# Redesigning a minibinder against staphostatin A

The target, staphostatin A from Staphylococcus: MEKTVINIQYDNNLSEEASEFLTQLKGEWMSREDDLIVDLRVIFDTTEDTEDLFNIKSLDDSKDEITLVSTEDEQIALLIALSDPFHIQYQVTNIERLGTSRSLTLEKR

The starting design, a 77-residue minibinder: NIVYSASEYAAVDAFLRDNAATLADARRRGRESPYSPEEAKEKVALYMRYKMRKWARRNGVPLGNGPDLLRETLLAQ

This is the structural model for those sequences.
Amino acid sequence: MEKTVINIQYDNNLSEEASEFLTQLKGEWMSREDDLIVDLRVIFDTTEDTEDLFNIKSLDDSKDEITLVSTEDEQIALLIALSDPFHIQYQVTNIERLGTSRSLTLEKR
Amino acid sequence: NIVYSASEYAAVDAFLRDNAATLADARRRGRESPYSPEEAKEKVALYMRYKMRKWARRNGVPLGNGPDLLRETLLAQ
């Protein structure tokens, strides 16, 4: 089973609502069908060795959705939506084509 | 001990009326989950607390400690 770690750089300017949303997203999310585990982590102190680091590009409160952009490749974006307490929709895409790639449903491990 | 105001109780009641379907769906997902009933109930309560903050912002409802009251209400059933 493939495990992908996503390190989300914490933003001190987040509202309480947005911080609570990130708390809902933290942890391991799995698809047995796609043989995949995604581990969402929130990082307060980054180092130069921190890999797979993403910045928060936007929060769409109307959709319970966050857009993350890779610090290593600004063309790589993640769209992550909280569908219910136990499921997320997870999509890896190009920033110019947000919403055009297949979204995976992952369940909280 | 936290004492909740009449307006906080009213906000929780209004939220639950407006979001009954969301709560029912979250509870169903919890029953289908591998978590114990107690763990699922806590996760549902925290999820609904987050949703209440959004709902209150969208509807201009003063929150106070309403989200905490909601969580306590859902954990008590």

The site combines an acidic patch (Glu16, Glu17, Glu20, Asp61 and Asp64) around the target's Phe21 with a second region formed by its Leu82, Asp84, Pro85, Phe86 and Lys108. The binder's second helix spans both, while its first helix and the following loop lie near the target's Pro85 and Phe86.

All structures and outcomes here are computed predictions, plausible but untested by experiment. Each variant is compared with the template, the best design up to that point.

## 1. K54N

The binder's Lys54, in the second helix, packs against the target's Glu17 and Asp61, hydrogen-bonds to the Asp61 backbone and forms a salt bridge with Asp64. With asparagine here, the modelled interface is essentially unchanged, and the template stays. Asn54 keeps the backbone bond and hydrogen-bonds to Glu17 and Asp64, so the lysine's charge appears dispensable.

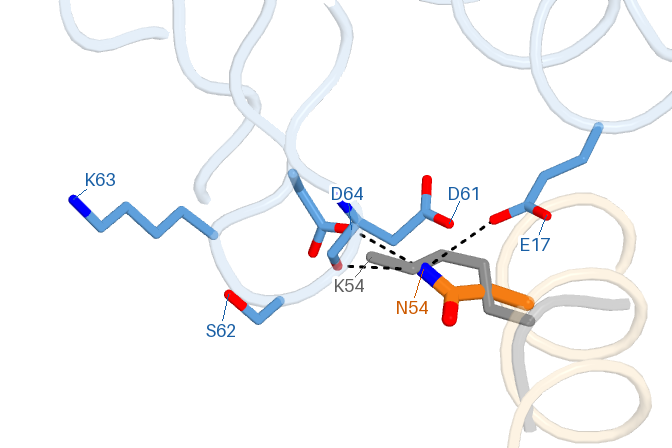
K54N near the target's Glu17, Asp61 and Asp64, with the old side chain gray, the new one orange and target residues blue. Only one of the repeated predictions is pictured each time, with dashes for its possible hydrogen bonds; some don't hold up in repeat predictions, and the text doesn't count them.

## 2. R57Q

One turn along, the binder's Arg57 forms salt bridges with the target's Glu17 and Asp61. The modelled interface deteriorates when glutamine replaces it. Shorter and neutral, Gln57 only grazes Glu17, which suggests that this position needs reach and positive charge.

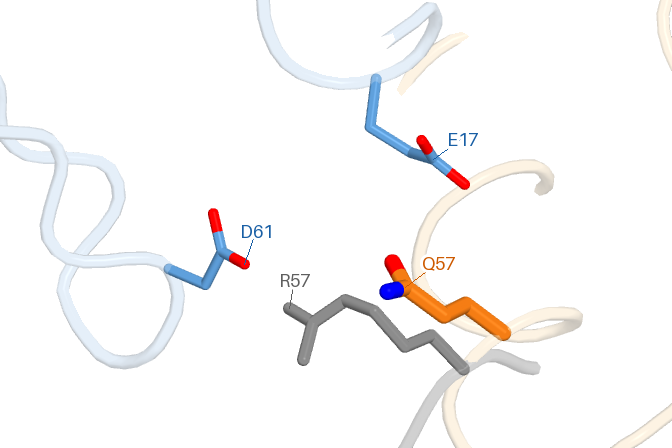
R57Q with the target's Glu17 and Asp61.

## 3. Y50G and R71E

The binder's Tyr50 lies against the target's Glu17, Glu20, Phe21 and Asp64, hydrogen-bonding to the last. Arg71, in the binder's third helix, has no lasting target contact. Together the replacements make the modelled interface deteriorate sharply. Neither new residue engages the target. Losing the tyrosine, and gaining a helix-weakening glycine, is the likelier cause, though the effects are not separated.

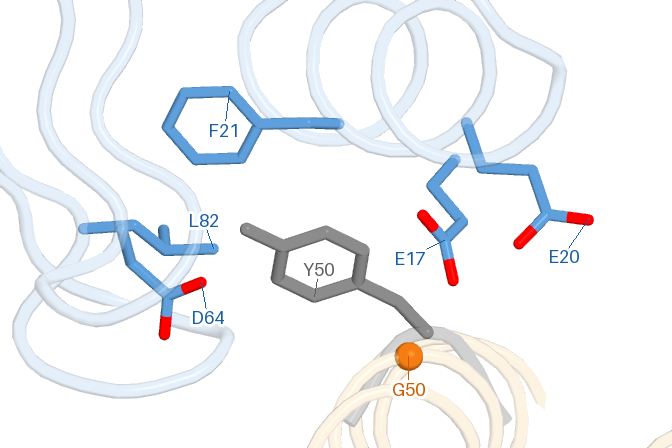
Y50G with the target's Glu17, Glu20, Phe21 and Asp64.

## 4. Y50H

Histidine takes the place of the same tyrosine, between the target's Phe21 and Asp64. The modelled interface deteriorates severely, and the binder cannot be placed reliably. There are no contacts to interpret, but the smaller ring may be unable to span these residues.

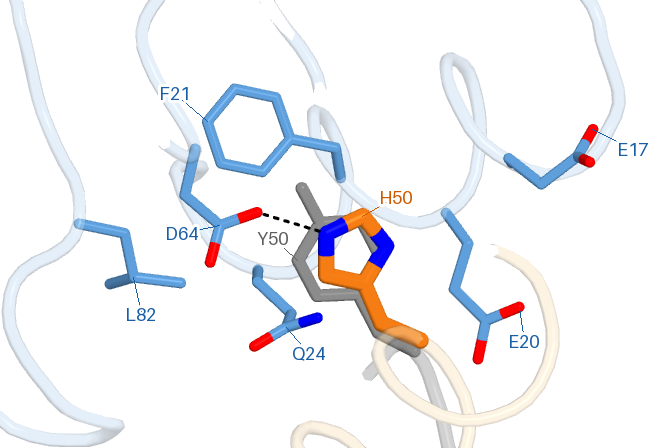
Y50H with the target's Glu17, Phe21 and Asp64.

## 5. P34G and K43R

The binder's Pro34 is a loop residue that does not hold contact with the target. Its Lys43, in the second helix, rests on the target's Phe86, close to the like-charged Lys108. The modelled interface improves, and this variant becomes the template.

Gly34 remains unengaged. Arg43 packs against Phe86 and Lys108 and hydrogen-bonds to the backbones of the target's Gln24 and Pro85, while the binder's Leu46 and Tyr47 also meet Gln24. Arginine's broad hydrogen-bonding tip offers a plausible explanation, but a more flexible loop could contribute too.

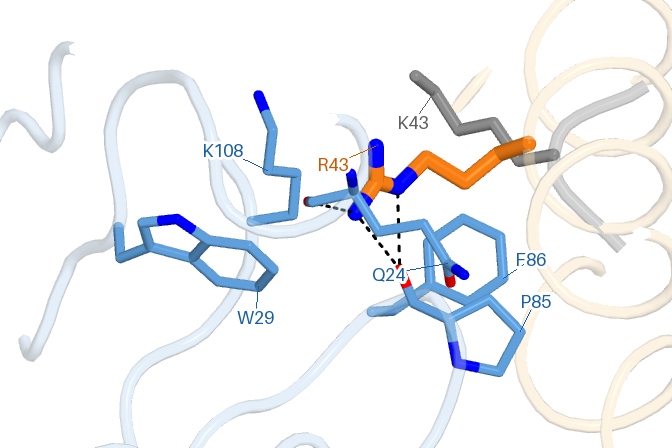
K43R with the target's Gln24, Pro85, Phe86 and Lys108.

## 6. Y50M

In the new template, the binder's Tyr50 touches the target's Glu17, Phe21 and Gln24 and still hydrogen-bonds to Asp64. Substituting methionine causes the modelled interface to deteriorate. Met50 retains only the Phe21 contact, so hydrophobic packing alone seems insufficient among these acids.

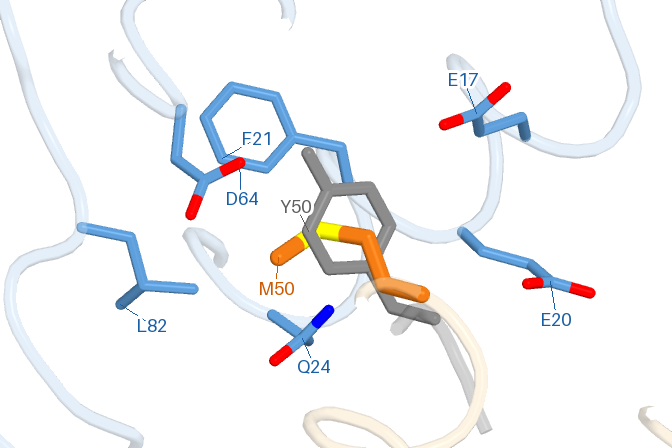
Y50M with the target's Phe21, Gln24 and Asp64.

## 7. Y50R

Arginine now replaces the binder's Tyr50 and its hydroxyl link to the target's Asp64. The modelled interface improves, and the replacement is carried forward.

Arg50 packs against the target's Glu20 and Phe21, hydrogen-bonds to Gln24 and forms salt bridges with Asp61 and Asp64, although the binder's Lys51 gives up its own bridge to Asp64. Arginine probably suits the mixed surface because its long stem covers the ring while its charged tip reaches the carboxylates.

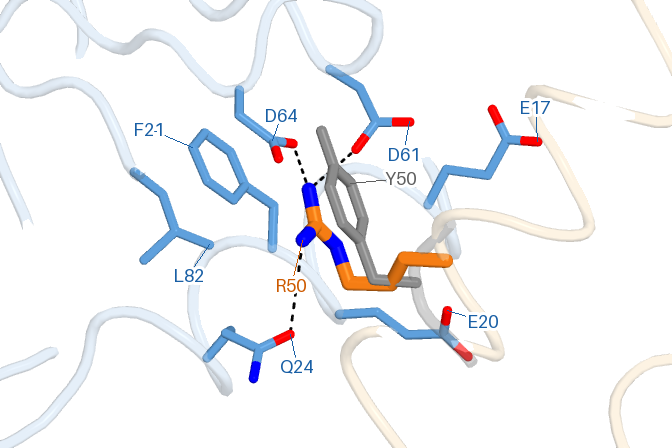
Y50R with the target's Glu20, Phe21, Gln24, Asp61 and Asp64.

## 8. N65H

The binder's Asn65 sits in a loop with no persistent target contact. Histidine leaves the modelled interface much as it was and is not adopted. His65 is equally uninvolved, as expected away from the site.

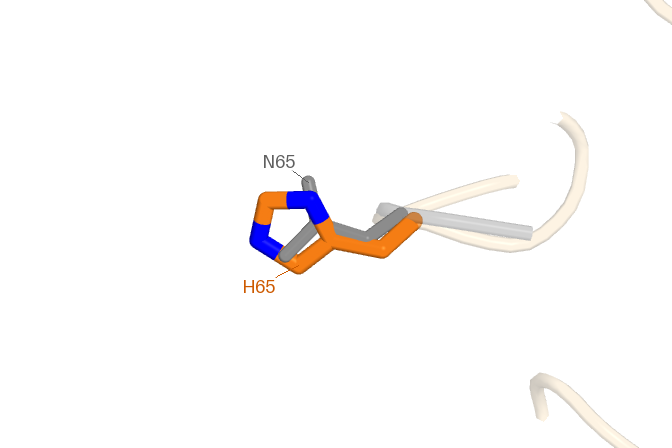
N65H, with no target residue near enough to be drawn.

## 9. R50F

Phenylalanine replaces the binder's Arg50, which links the target's Phe21, Asp61 and Asp64. A large deterioration of the modelled interface follows. Phe50 packs against Glu17, Phe21 and Asp64 but can neither donate a side-chain hydrogen bond nor balance their neighbourhood's negative charge. The binder's Lys51 and Lys54 pick up salt bridges to the aspartates, apparently without compensating.

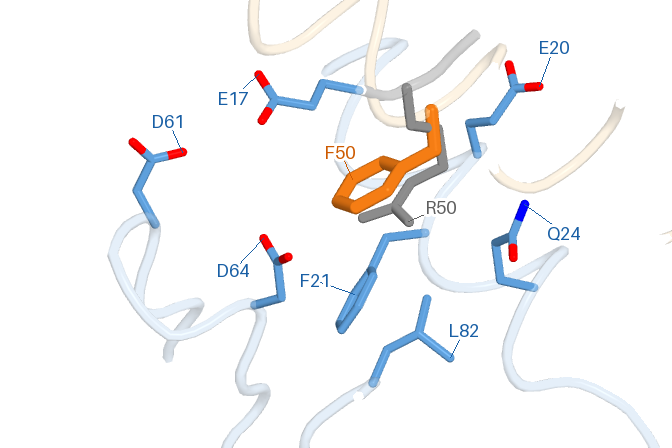
R50F with the target's Glu17, Phe21, Asp61 and Asp64.

## 10. G30F

Gly30, in the binder's first helix, just brushes the target's Phe86. With phenylalanine there, the modelled interface deteriorates drastically, and no dependable arrangement of the complex emerges. The ring may crowd Phe86 or disturb the binder's own packing.

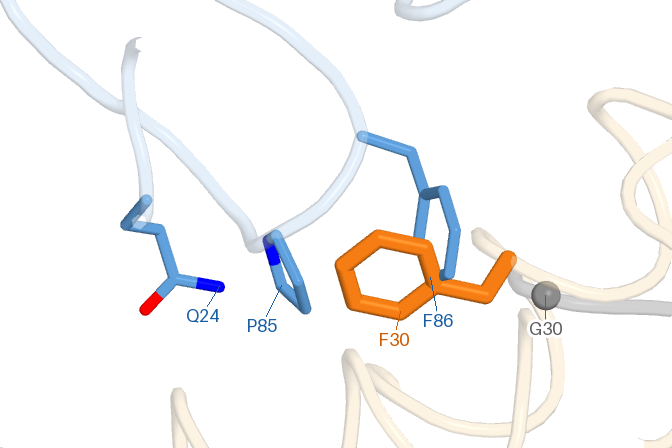
G30F laid onto the template's pose, with the target's Gln24, Pro85 and Phe86.

## 11. Y35R

The binder's loop residue Tyr35 packs against the target's Phe86, Lys108 and Arg109 and hydrogen-bonds to Lys108. Arginine makes no appreciable difference to the modelled interface, so the template stands. Arg35 keeps the Phe86 contact and bonds to the Arg109 backbone, perhaps offsetting the cost of positive charge beside Lys108.

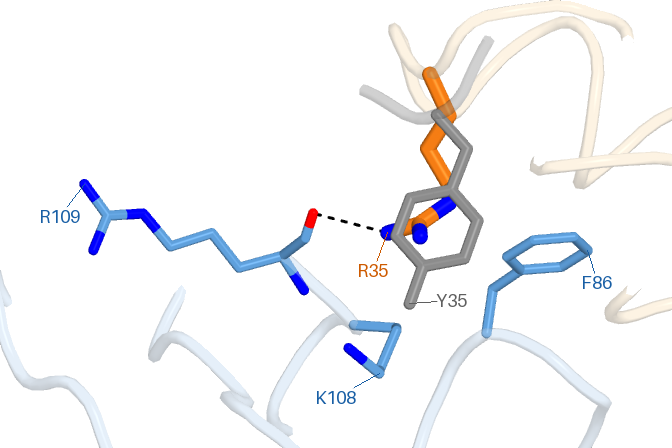
Y35R with the target's Phe86, Lys108 and Arg109.

## 12. R29Y and R50L

Arg29, in the binder's first helix, touches the target's Phe86 and forms a salt bridge with Asp84; the binder's Arg50 bridges to Asp61 and Asp64. Replacing both makes the modelled interface deteriorate greatly. Tyr29 still packs against Asp84 and Phe86, and Leu50 touches only Phe21. The lost charge pairing probably matters, but the damage cannot be divided between the positions.

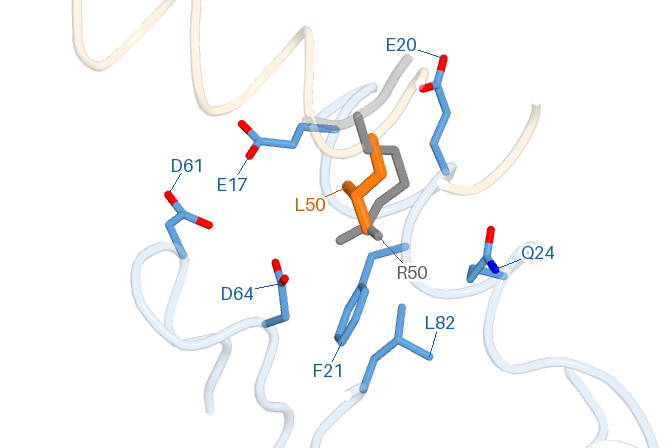
R50L with the target's Phe21, Asp61 and Asp64.

## 13. S33W and R43Y

The binder's Ser33, in the loop, and Arg43 both touch the target's Phe86, and Arg43 also bonds to the Gln24 and Pro85 backbones. The modelled interface deteriorates markedly with the aromatic pair. Trp33 leaves Phe86 for the target's Glu107 and His87. Tyr43 hydrogen-bonds to Lys108 but lacks arginine's bonds to the target backbone. Either change could be responsible.

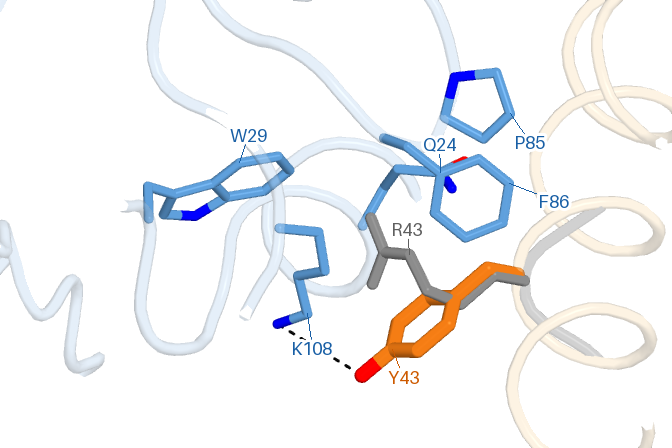
R43Y with the target's Gln24, Pro85, Phe86 and Lys108.

## 14. A26P and L46M

Ala26, in the binder's first helix, rests on the target's Pro85, while Leu46, in the second, meets the target's Thr23 and Gln24. The result is a steep deterioration of the modelled interface. Met46 preserves the leucine's contacts, whereas Pro26 loses Pro85 and scarcely reaches Phe86. Proline's tendency to break helices makes it the stronger suspect, though it is not tested alone.

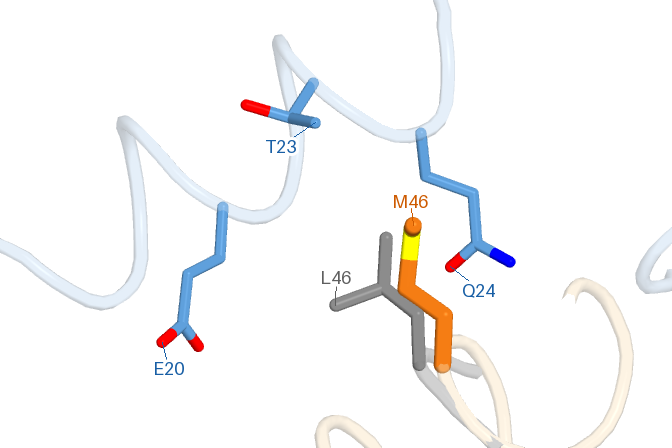
L46M with the target's Glu20, Thr23 and Gln24.

## 15. Y35V

Valine replaces the binder's Tyr35, which lies against the target's Phe86, Lys108 and Arg109. Here the modelled interface improves, giving a new template.

Val35 packs against the same residues without the hydrogen bond to Lys108. That lysine now forms a salt bridge with the binder's Glu39, and the binder's Arg43 reaches the target's Trp29. A compact side chain may leave room for these contacts that tyrosine and arginine do not.

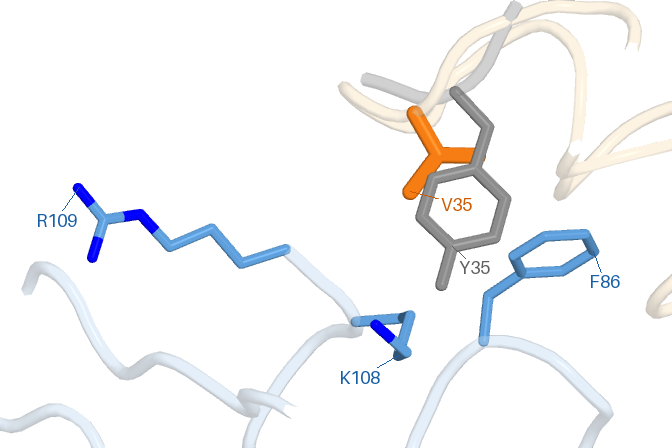
Y35V with the target's Phe86, Lys108 and Arg109.

## 16. R50Y

The binder's Arg50, still paired with the target's Asp61 and Asp64, reverts to tyrosine. The modelled interface deteriorates, and arginine is retained. Tyr50 packs broadly and hydrogen-bonds to Asp64, but a neutral hydroxyl seems a weaker partner for this acidic patch, consistent with variant 7.

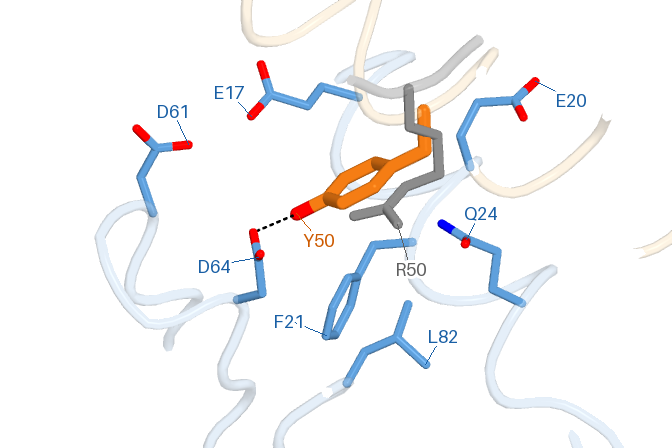
R50Y with the target's Glu17, Phe21, Asp61 and Asp64.

## 17. K54T

The binder's Lys54 now packs against the target's Asp61 and Ser62, bonds to the Asp61 backbone and pairs with Asp64. With threonine, the modelled interface holds roughly steady, and the template is kept. Thr54 merely skims Ser62, but the binder's Arg50 takes over the backbone bond and Lys51 pairs with Asp64. Such cover from neighbours may help explain this position's tolerance.

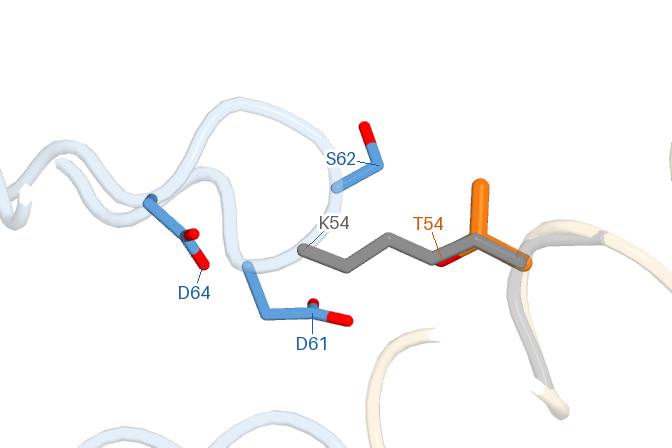
K54T with the target's Asp61, Ser62 and Asp64.

## What the target wants from a binder

The best design is variant 15, carrying P34G, Y35V, K43R and Y50R: NIVYSASEYAAVDAFLRDNAATLADARRRGRESGVSPEEAKERVALYMRRKMRKWARRNGVPLGNGPDLLRETLLAQ

Its modelled interface is greatly improved over the start and is predicted with confidence.

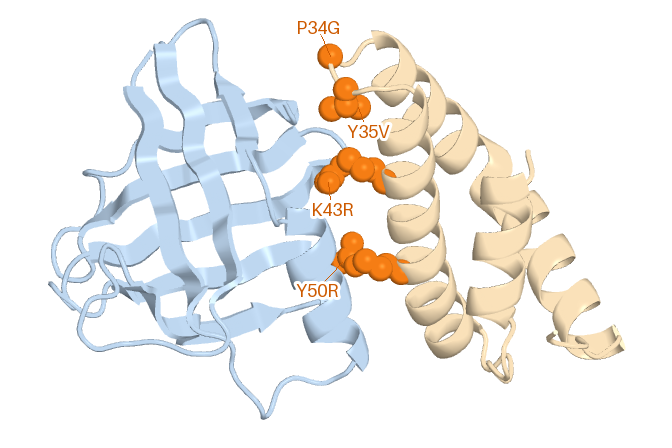
The final complex, with the target pale blue, the binder pale orange and side chains that differ from the start as orange spheres.

At the acidic patch, the predictions favor long, positively charged side chains. Binder position 50 does best with arginine, which both covers the target's Phe21 and pairs with Asp61 and Asp64. Tyrosine is a lesser option, and histidine and purely hydrophobic residues fare poorly. Position 57 prefers arginine to glutamine, whereas position 54 accepts smaller polar residues. The binder's Arg49 and Arg53 add salt bridges to the target's Glu16 and Glu20, though neither is varied.

Around the target's Pro85 and Phe86, the predictions favor close packing, with compact valine at binder position 35 and probably arginine at 43 to bond to the target backbone. The binder's Ala26, Arg29, Ser33, Leu46 and Tyr47 complete this surface and are sensibly kept, although none is replaced alone. The predictions argue against a bulky ring at position 30 and, less certainly, against proline at 26 or large aromatics at 33 and 43.